# Tuning a minibinder against a Desulfovibrionaceae DUF2867 domain-containing protein

Target, the DUF2867 domain-containing protein: MSDSISVVQSIDSLKKLMKDADYMDSKSFTGDCTLIHFLDRMLRYEPVWLRWLYIVRSVLAKLMRLEHDEVGHAKAKVNKFDFTPGGKVDFFTSLDFKADEYWVGEAEDKHLSGYVGVVAEVRPSGRTEFHLFTIVHYRNWTGPVYFNLIRPFHHLIVYFMGKHAVAN

Starting binder: DVRKLIKDFLDQLIKMMVAAGMKKEAALKIVKGYTRPLSKEAGFSEEETEELLEEGEEMVDEEYANQ

Structure prediction before any mutation:
């Protein structure tokens, strides 16, 4: 865990994002795939239980009197993602990409700026350790309120995304 | 570890359902509906799954008893 964050921090562009972060985590997964295959599988993860989160989104929006909820928002079904800087990756905008090393994308709403990405650390064994990280910058006082409400959902989703990405 | 993540997920979900005024019976169905697929995806045994289902029911009972 601490080693995982250190690996992410060793990359200069990511270190800059982490410097003023209000929240950050990193979960690692060992796999035999390329960074691109890990990213593709992670971003296409769409289990049945995740589709039931529409109820959670609706309840959250009602309880918090959030201005808008994105009911029925599903993961992208595009054939290719554009990981180059400025490219669209689902609802993320790609910020930085270095082939076989790392990627980071940004998604922004009224409450926070979220940065999600992956660092591929090739081990001496020939296996790759993928560090799936999340960095959050709060935009206002509603940021911490919103993120703390979704935090348990976030942790579970990220866990299964990474597990799914390396399962093959 | 993943068991804790699932329980934290269920706990938050139950709190939101109570706050939204959902009936206890509906909340129980939803909790069971999440628990089985999550337990299966986590690779839990049938025994571990039944334990998690029982814990989920207890969590619903506790949260609704505070009304």

Nothing here is tested in the lab: every structure and every effect on binding is a model's prediction.

## Candidate 1

Problem: The starting binder is our first template. Its Gln12 hydrogen-bonds to the backbone of target Leu149, its Met16 rests against target Val59, Leu60, Leu63 and Phe153, and its Ala26 makes no lasting contact. How do Gln12Ser, Met16Leu and Ala26Met affect affinity?

Solution: Predicted affinity decreases, so the template stays. Ser12 loses the hydrogen bond, Leu16 keeps only target Phe153, and Met26 adds no contact. Shorter reach at positions 12 and 16 is the likely cost.

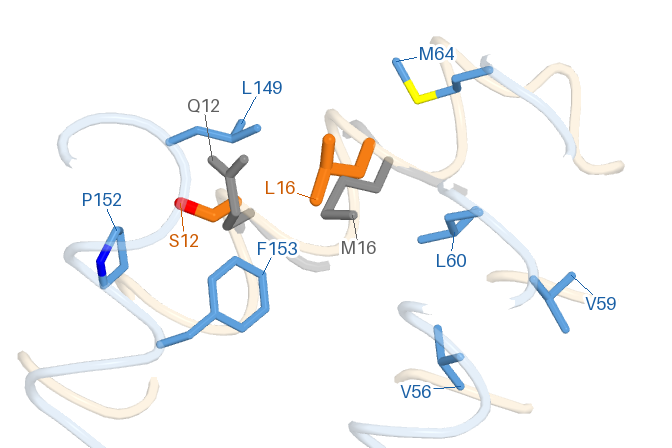
Met16Leu and Gln12Ser near target Leu60, Leu149 and Phe153, with old side chains gray, new ones orange and target residues blue. Here and below, any dashes link polar atoms that lie close in one sampled model; the text follows the consensus of the predictions, so the two can differ.

## Candidate 2

Problem: Binder Val2 touches target Tyr159, while binder Leu38 nestles against target Trp49, Leu156 and Phe160. Do Val2Glu and Leu38Arg diminish binding?

Solution: Yes, predicted binding falls sharply, and no reliable complex emerges. Both mutations bring charge to greasy contacts, probably at a steep cost in lost hydration.

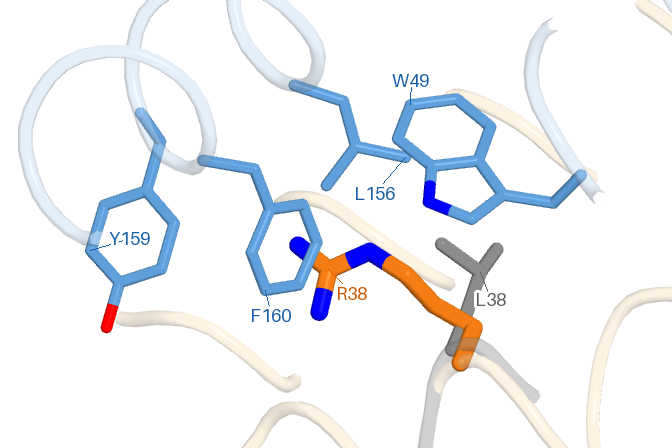
Leu38Arg overlaid on the template's pose, beside target Trp49, Leu156 and Phe160.

## Candidate 3

Problem: Binder Phe9 sits among target Trp49, Leu53, Phe153 and Leu156, with binder Val2 and Gln12 on the same helix. Does a variant with Val2Gln, Phe9Ile and Gln12Asp bind less well than the template?

Solution: Yes, far less well in the model, which cannot place it with confidence. Isoleucine may underfill the ring's space, and aspartate cannot donate a hydrogen bond as glutamine can.

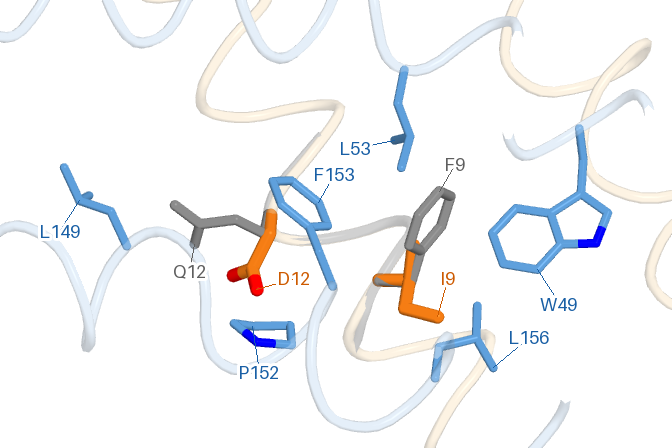
Phe9Ile and Gln12Asp overlaid on the template's pose, near target Trp49, Leu149 and Phe153.

## Candidate 4

Problem: Binder Leu5 leans on target Tyr159, and binder Asp8 grazes target Pro152. Will Leu5Pro and Asp8Met let the binder engage more strongly?

Solution: No, engagement is predicted to be much weaker, with an uncertain pose. Proline lacks the backbone NH a helix needs, so it may distort the binder's first helix.

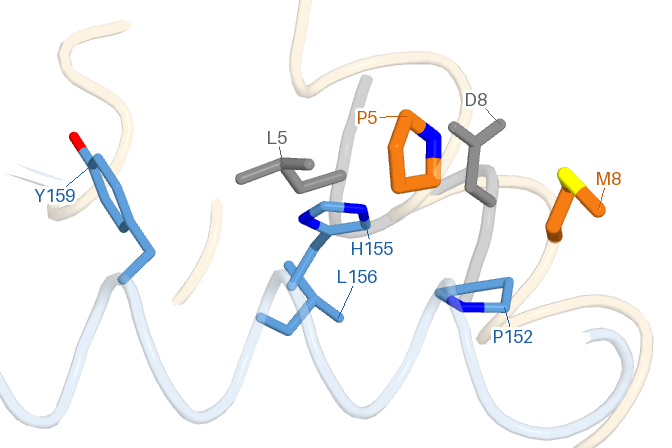
Leu5Pro and Asp8Met beside target Pro152 and Tyr159.

## Candidate 5

Problem: Binder Leu13 brushes target Val56 and Phe153, and binder Gly33 brushes target Trp52. Binder Phe9 and Leu38 share target Trp49 and Leu156. What should we expect from Phe9Leu, Leu13Trp, Gly33Val and Leu38Trp?

Solution: Probably greatly diminished binding; no convincing pose appears. All the new residues are hydrophobic, which suggests that shape matters as well as greasiness.

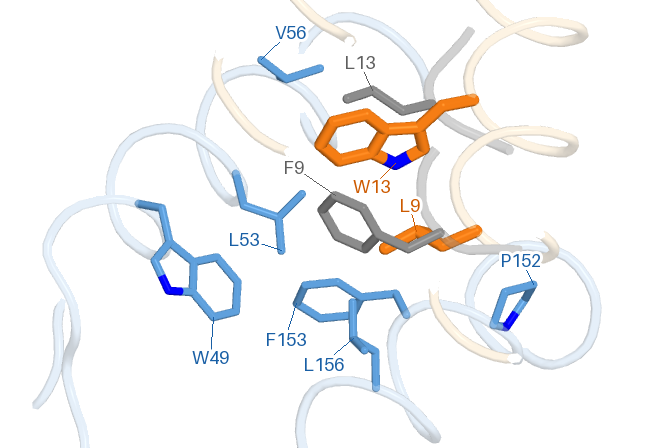
Phe9Leu and Leu13Trp near target Leu53, Val56 and Phe153.

## Candidate 6

Problem: Binder Tyr34 lies against target Trp49 and Trp52 and hydrogen-bonds to the target backbone. Binder Leu5, Phe9 and Leu38 make the hydrophobic contacts seen above. Evaluate Leu5Trp, Phe9Asn, Tyr34Trp and Leu38Trp together.

Solution: Predicted affinity drops steeply, with no dependable placement. The tryptophans may crowd the interface, while asparagine puts a small polar group in an oily pocket.

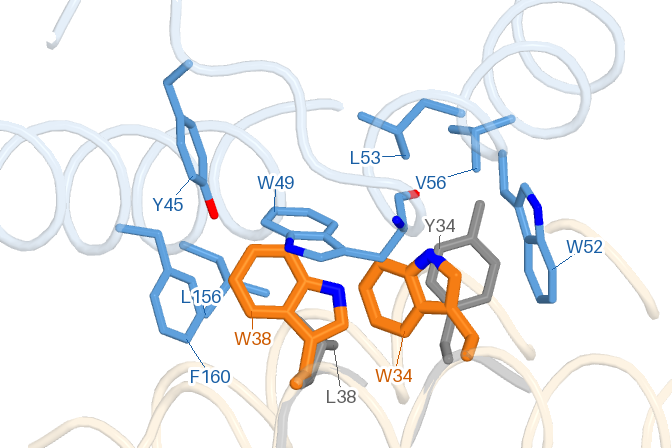
Tyr34Trp and Leu38Trp overlaid on the template's pose, near target Trp49, Trp52 and Phe160.

## Candidate 7

Problem: Binder Leu5 contacts target Tyr159, binder Gly33 skims target Trp52, and binder Pro37 and Glu46 have no regular partner. Do Leu5Met, Gly33Leu, Pro37Leu and Glu46Lys diminish binding?

Solution: No, predicted binding is enhanced, and this becomes the template. Met5 adds target His155 and Leu37 reaches target Trp49, while Leu33 and Lys46 make no steady contact. Binder Ile6 gains target Leu156, though binder Leu38 loses target Phe160. Replacing glycine and proline may also steady the second helix, but no single mutation can take the credit.

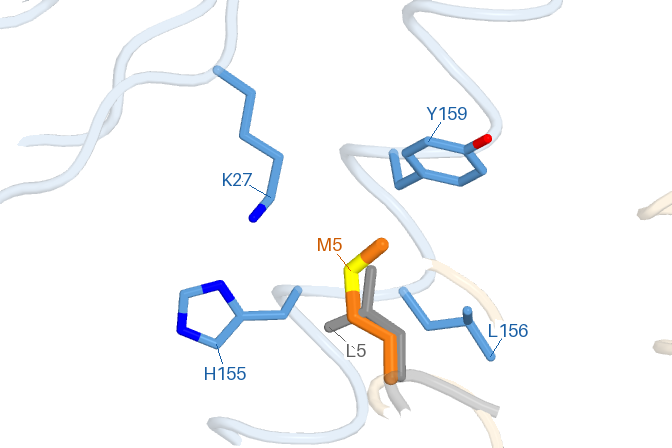
Leu5Met beside target His155 and Tyr159.

## Candidate 8

Problem: Binder Val2 now touches target Tyr159 and Phe160, and binder Glu41 hydrogen-bonds to target Tyr45. Binder Asp8 and Phe9 sit as before. Does a variant with Val2Tyr, Asp8Glu, Phe9Ile and Glu41Gln bind less well than the template?

Solution: Yes, the model rates it far weaker and finds no trustworthy pose. Losing the ring at position 9 is again a suspect, though the other mutations may contribute.

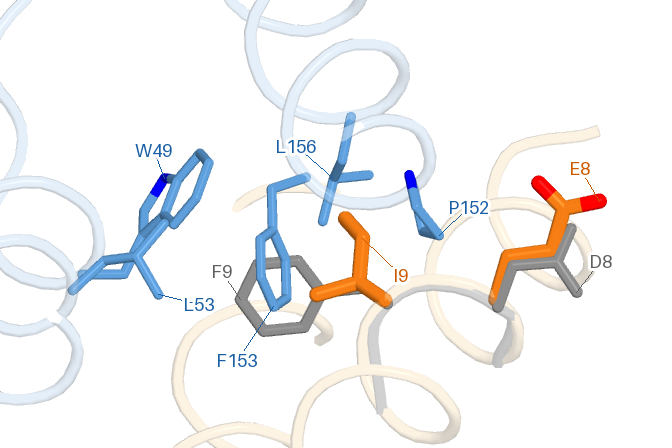
Phe9Ile and Asp8Glu overlaid on the template's pose, near target Trp49, Pro152 and Phe153.

## Candidate 9

Problem: Binder Ala20 grazes target Leu60 and Leu63, binder Tyr34 hydrogen-bonds to the backbone of target Trp49 and Leu53, and binder Leu37 touches target Trp49. Will Ala20Ser, Tyr34Phe and Leu37Val strengthen engagement?

Solution: Yes, according to the prediction, and all three enter the template. Phe34 gives up the hydrogen bonds and settles against target Trp52, Leu53 and Val56. Ser20 meets target Leu63 and Met64, and Val37 keeps target Trp49. A plain ring may suit this nonpolar patch better than one carrying a hydroxyl.

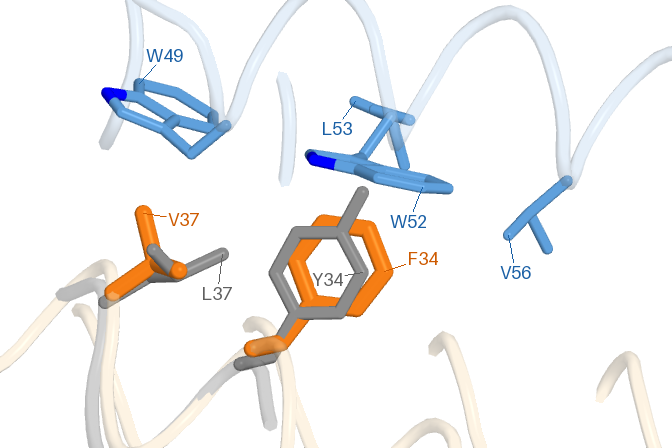
Tyr34Phe and Leu37Val beside target Trp49, Trp52, Leu53 and Val56.

## Candidate 10

Problem: Binder Leu38 contacts target Trp49 and Leu156, and binder Ala42 faces target Phe160. What is the expected outcome of Leu38Lys and Ala42Gln?

Solution: Probably much weaker binding, with the pose left in doubt. Charge again replaces leucine in a hydrophobic spot, and glutamine may be too large for alanine's place.

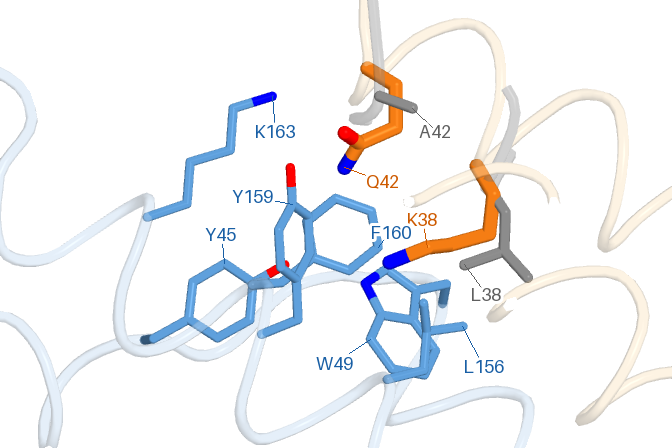
Leu38Lys and Ala42Gln overlaid on the template's pose, near target Trp49, Leu156 and Phe160.

## Candidate 11

Problem: Binder Leu33 now rests on target Trp52, binder Asp8 skims target Pro152, and binder Leu38 keeps its contacts. Evaluate the effect of Asp8Tyr, Leu33Tyr and Leu38His on affinity.

Solution: Predicted affinity decreases greatly, and the binder cannot be placed reliably. Histidine's flat, polar ring is plausibly a poor substitute for leucine, though the tyrosines could also be responsible.

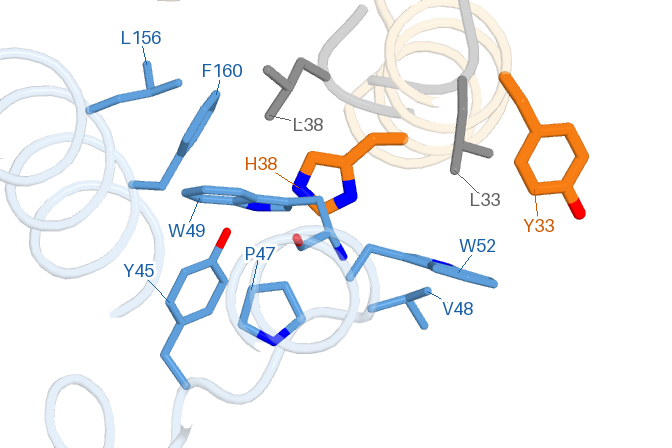
Leu38His and Leu33Tyr overlaid on the template's pose, near target Trp49, Trp52 and Leu156.

## Candidate 12

Problem: Binder Asp1 has no regular target contact, and binder Val37 touches target Trp49. Is binding diminished by Asp1Ser and Val37Leu?

Solution: No, modelled binding improves, and the template takes both mutations. Ser1 stays clear of the target, while Leu37 spans target Val48, Trp49 and Trp52. Leucine's longer reach and greater liking for helices are the likeliest explanation, suggesting that candidate 9 improved despite its valine.

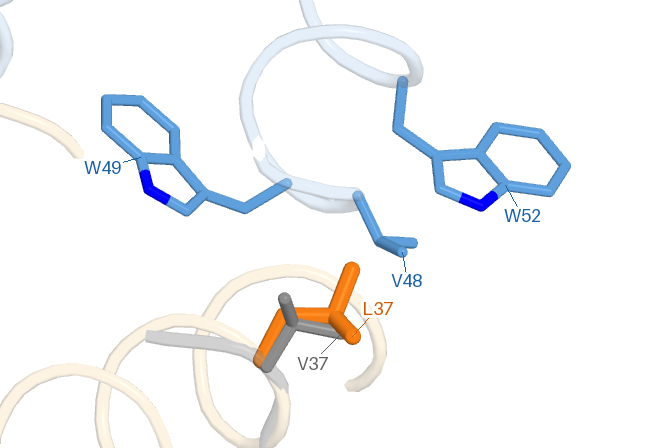
Val37Leu beside target Val48, Trp49 and Trp52.

## Candidate 13

Problem: Binder Asp8 brushes target Pro152, and binder Phe9 fills its hydrophobic pocket. Does a variant with Asp8Glu and Phe9Tyr bind less well than the template?

Solution: Yes, it is predicted to bind less well. Both residues keep the same partners, so the contacts don't explain the loss. Burying tyrosine's hydroxyl is one possible cost.

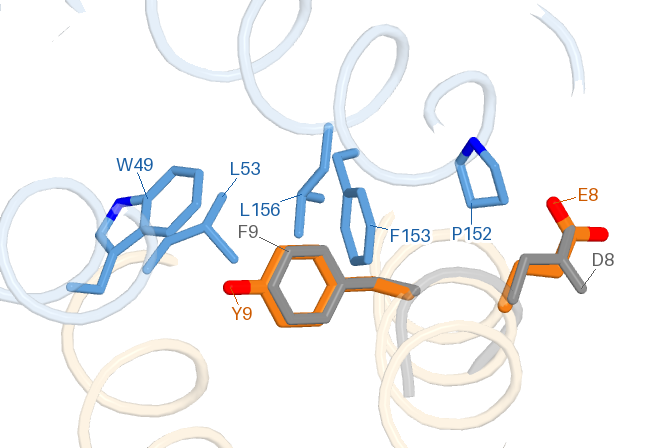
Phe9Tyr and Asp8Glu near target Trp49, Pro152, Phe153 and Leu156.

## Candidate 14

Problem: Binder Asp8 and Gln12 border target Pro152, binder Ser20 touches target Leu63 and Met64, and binder Glu41 hydrogen-bonds to target Tyr45. Will Asp8Tyr, Gln12Ser, Ser20Trp and Glu41Leu tighten binding?

Solution: No, predicted binding is far weaker, without a credible pose. The hydrogen bonds from positions 12 and 41 are probably lost, and tryptophan may not fit at position 20.

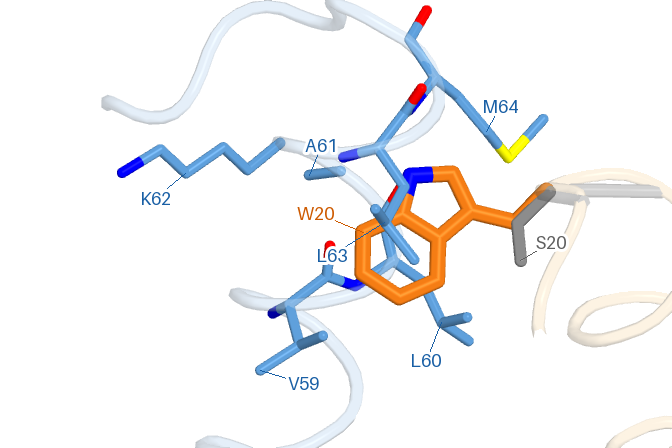
Ser20Trp overlaid on the template's pose, beside target Leu60, Leu63 and Met64.

## Candidate 15

Problem: Binder Phe34 contacts target Trp52, Leu53 and Val56, and binder Leu38 contacts target Trp49 and Leu156. What do we expect from Phe34Trp and Leu38Met?

Solution: Probably greatly diminished binding. Both keep their partners, but binder Met17, Ser20 and Leu37 lose target Leu60, Leu63 and Trp52, respectively. The larger ring may wedge neighboring surfaces apart.

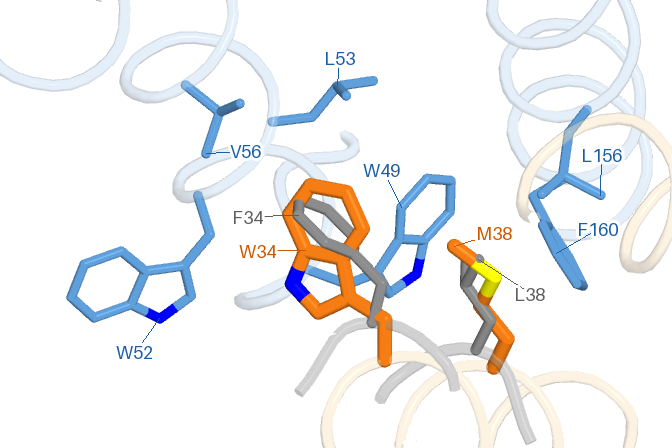
Phe34Trp and Leu38Met near target Trp49, Trp52, Val56 and Leu156.

## Candidate 16

Problem: Binder Leu33 and Phe34 both lie against target Trp52. Evaluate Leu33Gly and Phe34Tyr, which restore the starting residues.

Solution: Predicted affinity decreases. Gly33 loses its contact, and Tyr34 regains hydrogen bonds to the target backbone but lets go of target Val56. Those bonds apparently cannot offset lost packing and a more flexible helix.

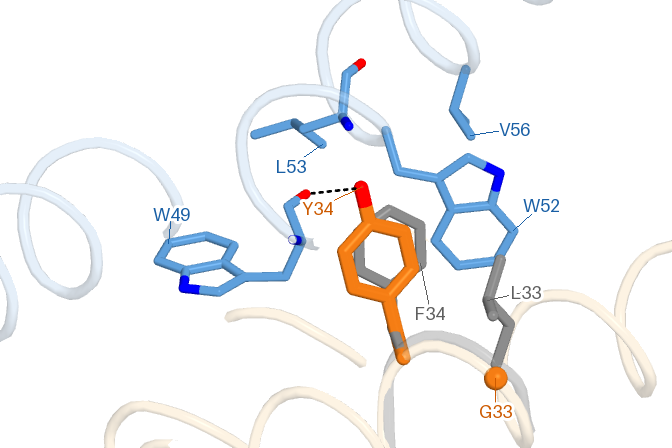
Phe34Tyr and Leu33Gly beside target Trp49, Trp52, Leu53 and Val56.

## Candidate 17

Problem: Binder Phe9, Gln12 and Leu13 all touch target Phe153, and binder Leu33 touches target Trp52. Do Phe9Tyr, Gln12Arg, Leu13Phe and Leu33Trp diminish binding?

Solution: Yes, severely in the model, which settles on no clear pose. Every side chain grows, so crowding around target Phe153 is a plausible cause.

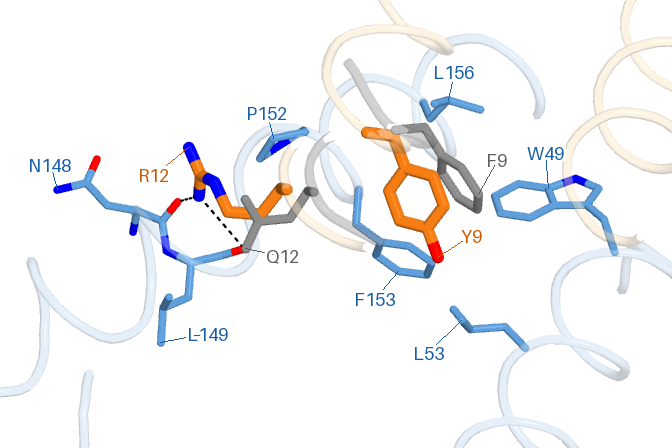
Phe9Tyr and Gln12Arg near target Leu149, Pro152 and Phe153.

## Candidate 18

Problem: Binder Ile6 contacts target Leu156, and binder Met16 contacts target Leu60 and Phe153. Binder Met22 grazes target Val59, Leu60 and Leu63, and binder Phe34 covers target Trp52, Leu53 and Val56. Does a variant with Ile6Arg, Met16Trp, Met22Val and Phe34Ile bind less well than the template?

Solution: Yes, far less well by prediction. Ile34 makes no lasting contact, Arg6 and Val22 only skim the target, and Trp16 trades target Phe153 for Leu149. Binder Phe9 also slips off target Trp49, suggesting that the hydrophobic core of the interface has loosened.

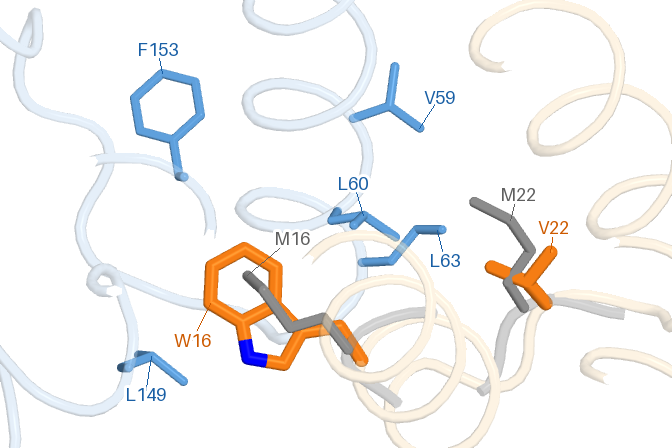
Met16Trp and Met22Val near target Leu60, Leu63, Leu149 and Phe153.

## What the target wants

Candidate 12 is the best design, with a confidently modelled interface and far better predicted binding than the start. It carries Asp1Ser, Leu5Met, Ala20Ser, Gly33Leu, Tyr34Phe, Pro37Leu and Glu46Lys.

Final binder: SVRKMIKDFLDQLIKMMVASGMKKEAALKIVKLFTRLLSKEAGFSKEETEELLEEGEEMVDEEYANQ

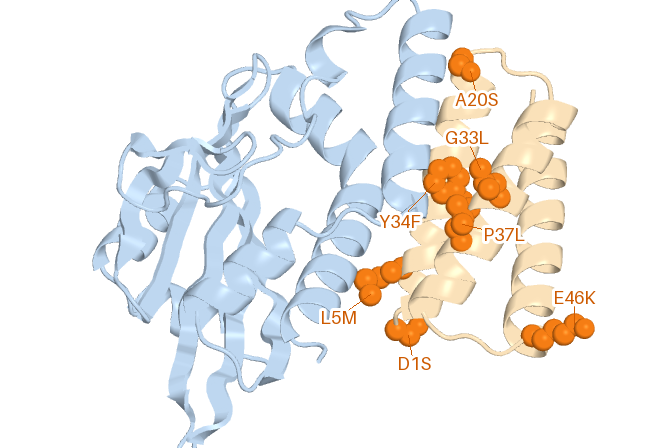
The final complex, with the target pale blue, the binder pale orange and side chains that differ from the start as orange spheres.

The predictions favor two binder helices laying well-fitted hydrophobic side chains across the target's oily helical face. Since mutations always come in groups, the preference at each position is an inference.

At the center, the model prefers phenylalanine at binder positions 9 and 34, the first among target Trp49, Leu53, Phe153 and Leu156, the second against target Trp52, Leu53 and Val56. Leucines at binder positions 33, 37 and 38 wrap around target Trp49 and Trp52. Every candidate that replaces binder Leu38 fares far worse.

Around them, binder Val2, Met5, Ile6 and Ala42 cover the target's His155 to Phe160 patch, while binder Leu13, Met16, Met17 and a small Ser20 cover target Phe153, Leu60, Leu63 and Met64. The polar residues worth keeping are binder Gln12 and Glu41, which hydrogen-bond to the target's Leu149 backbone and Tyr45.

The predictions argue against charge at hydrophobic contacts, proline or glycine within the binding helices, oversized tryptophans, and either adding a hydroxyl to the central phenylalanines or removing their rings.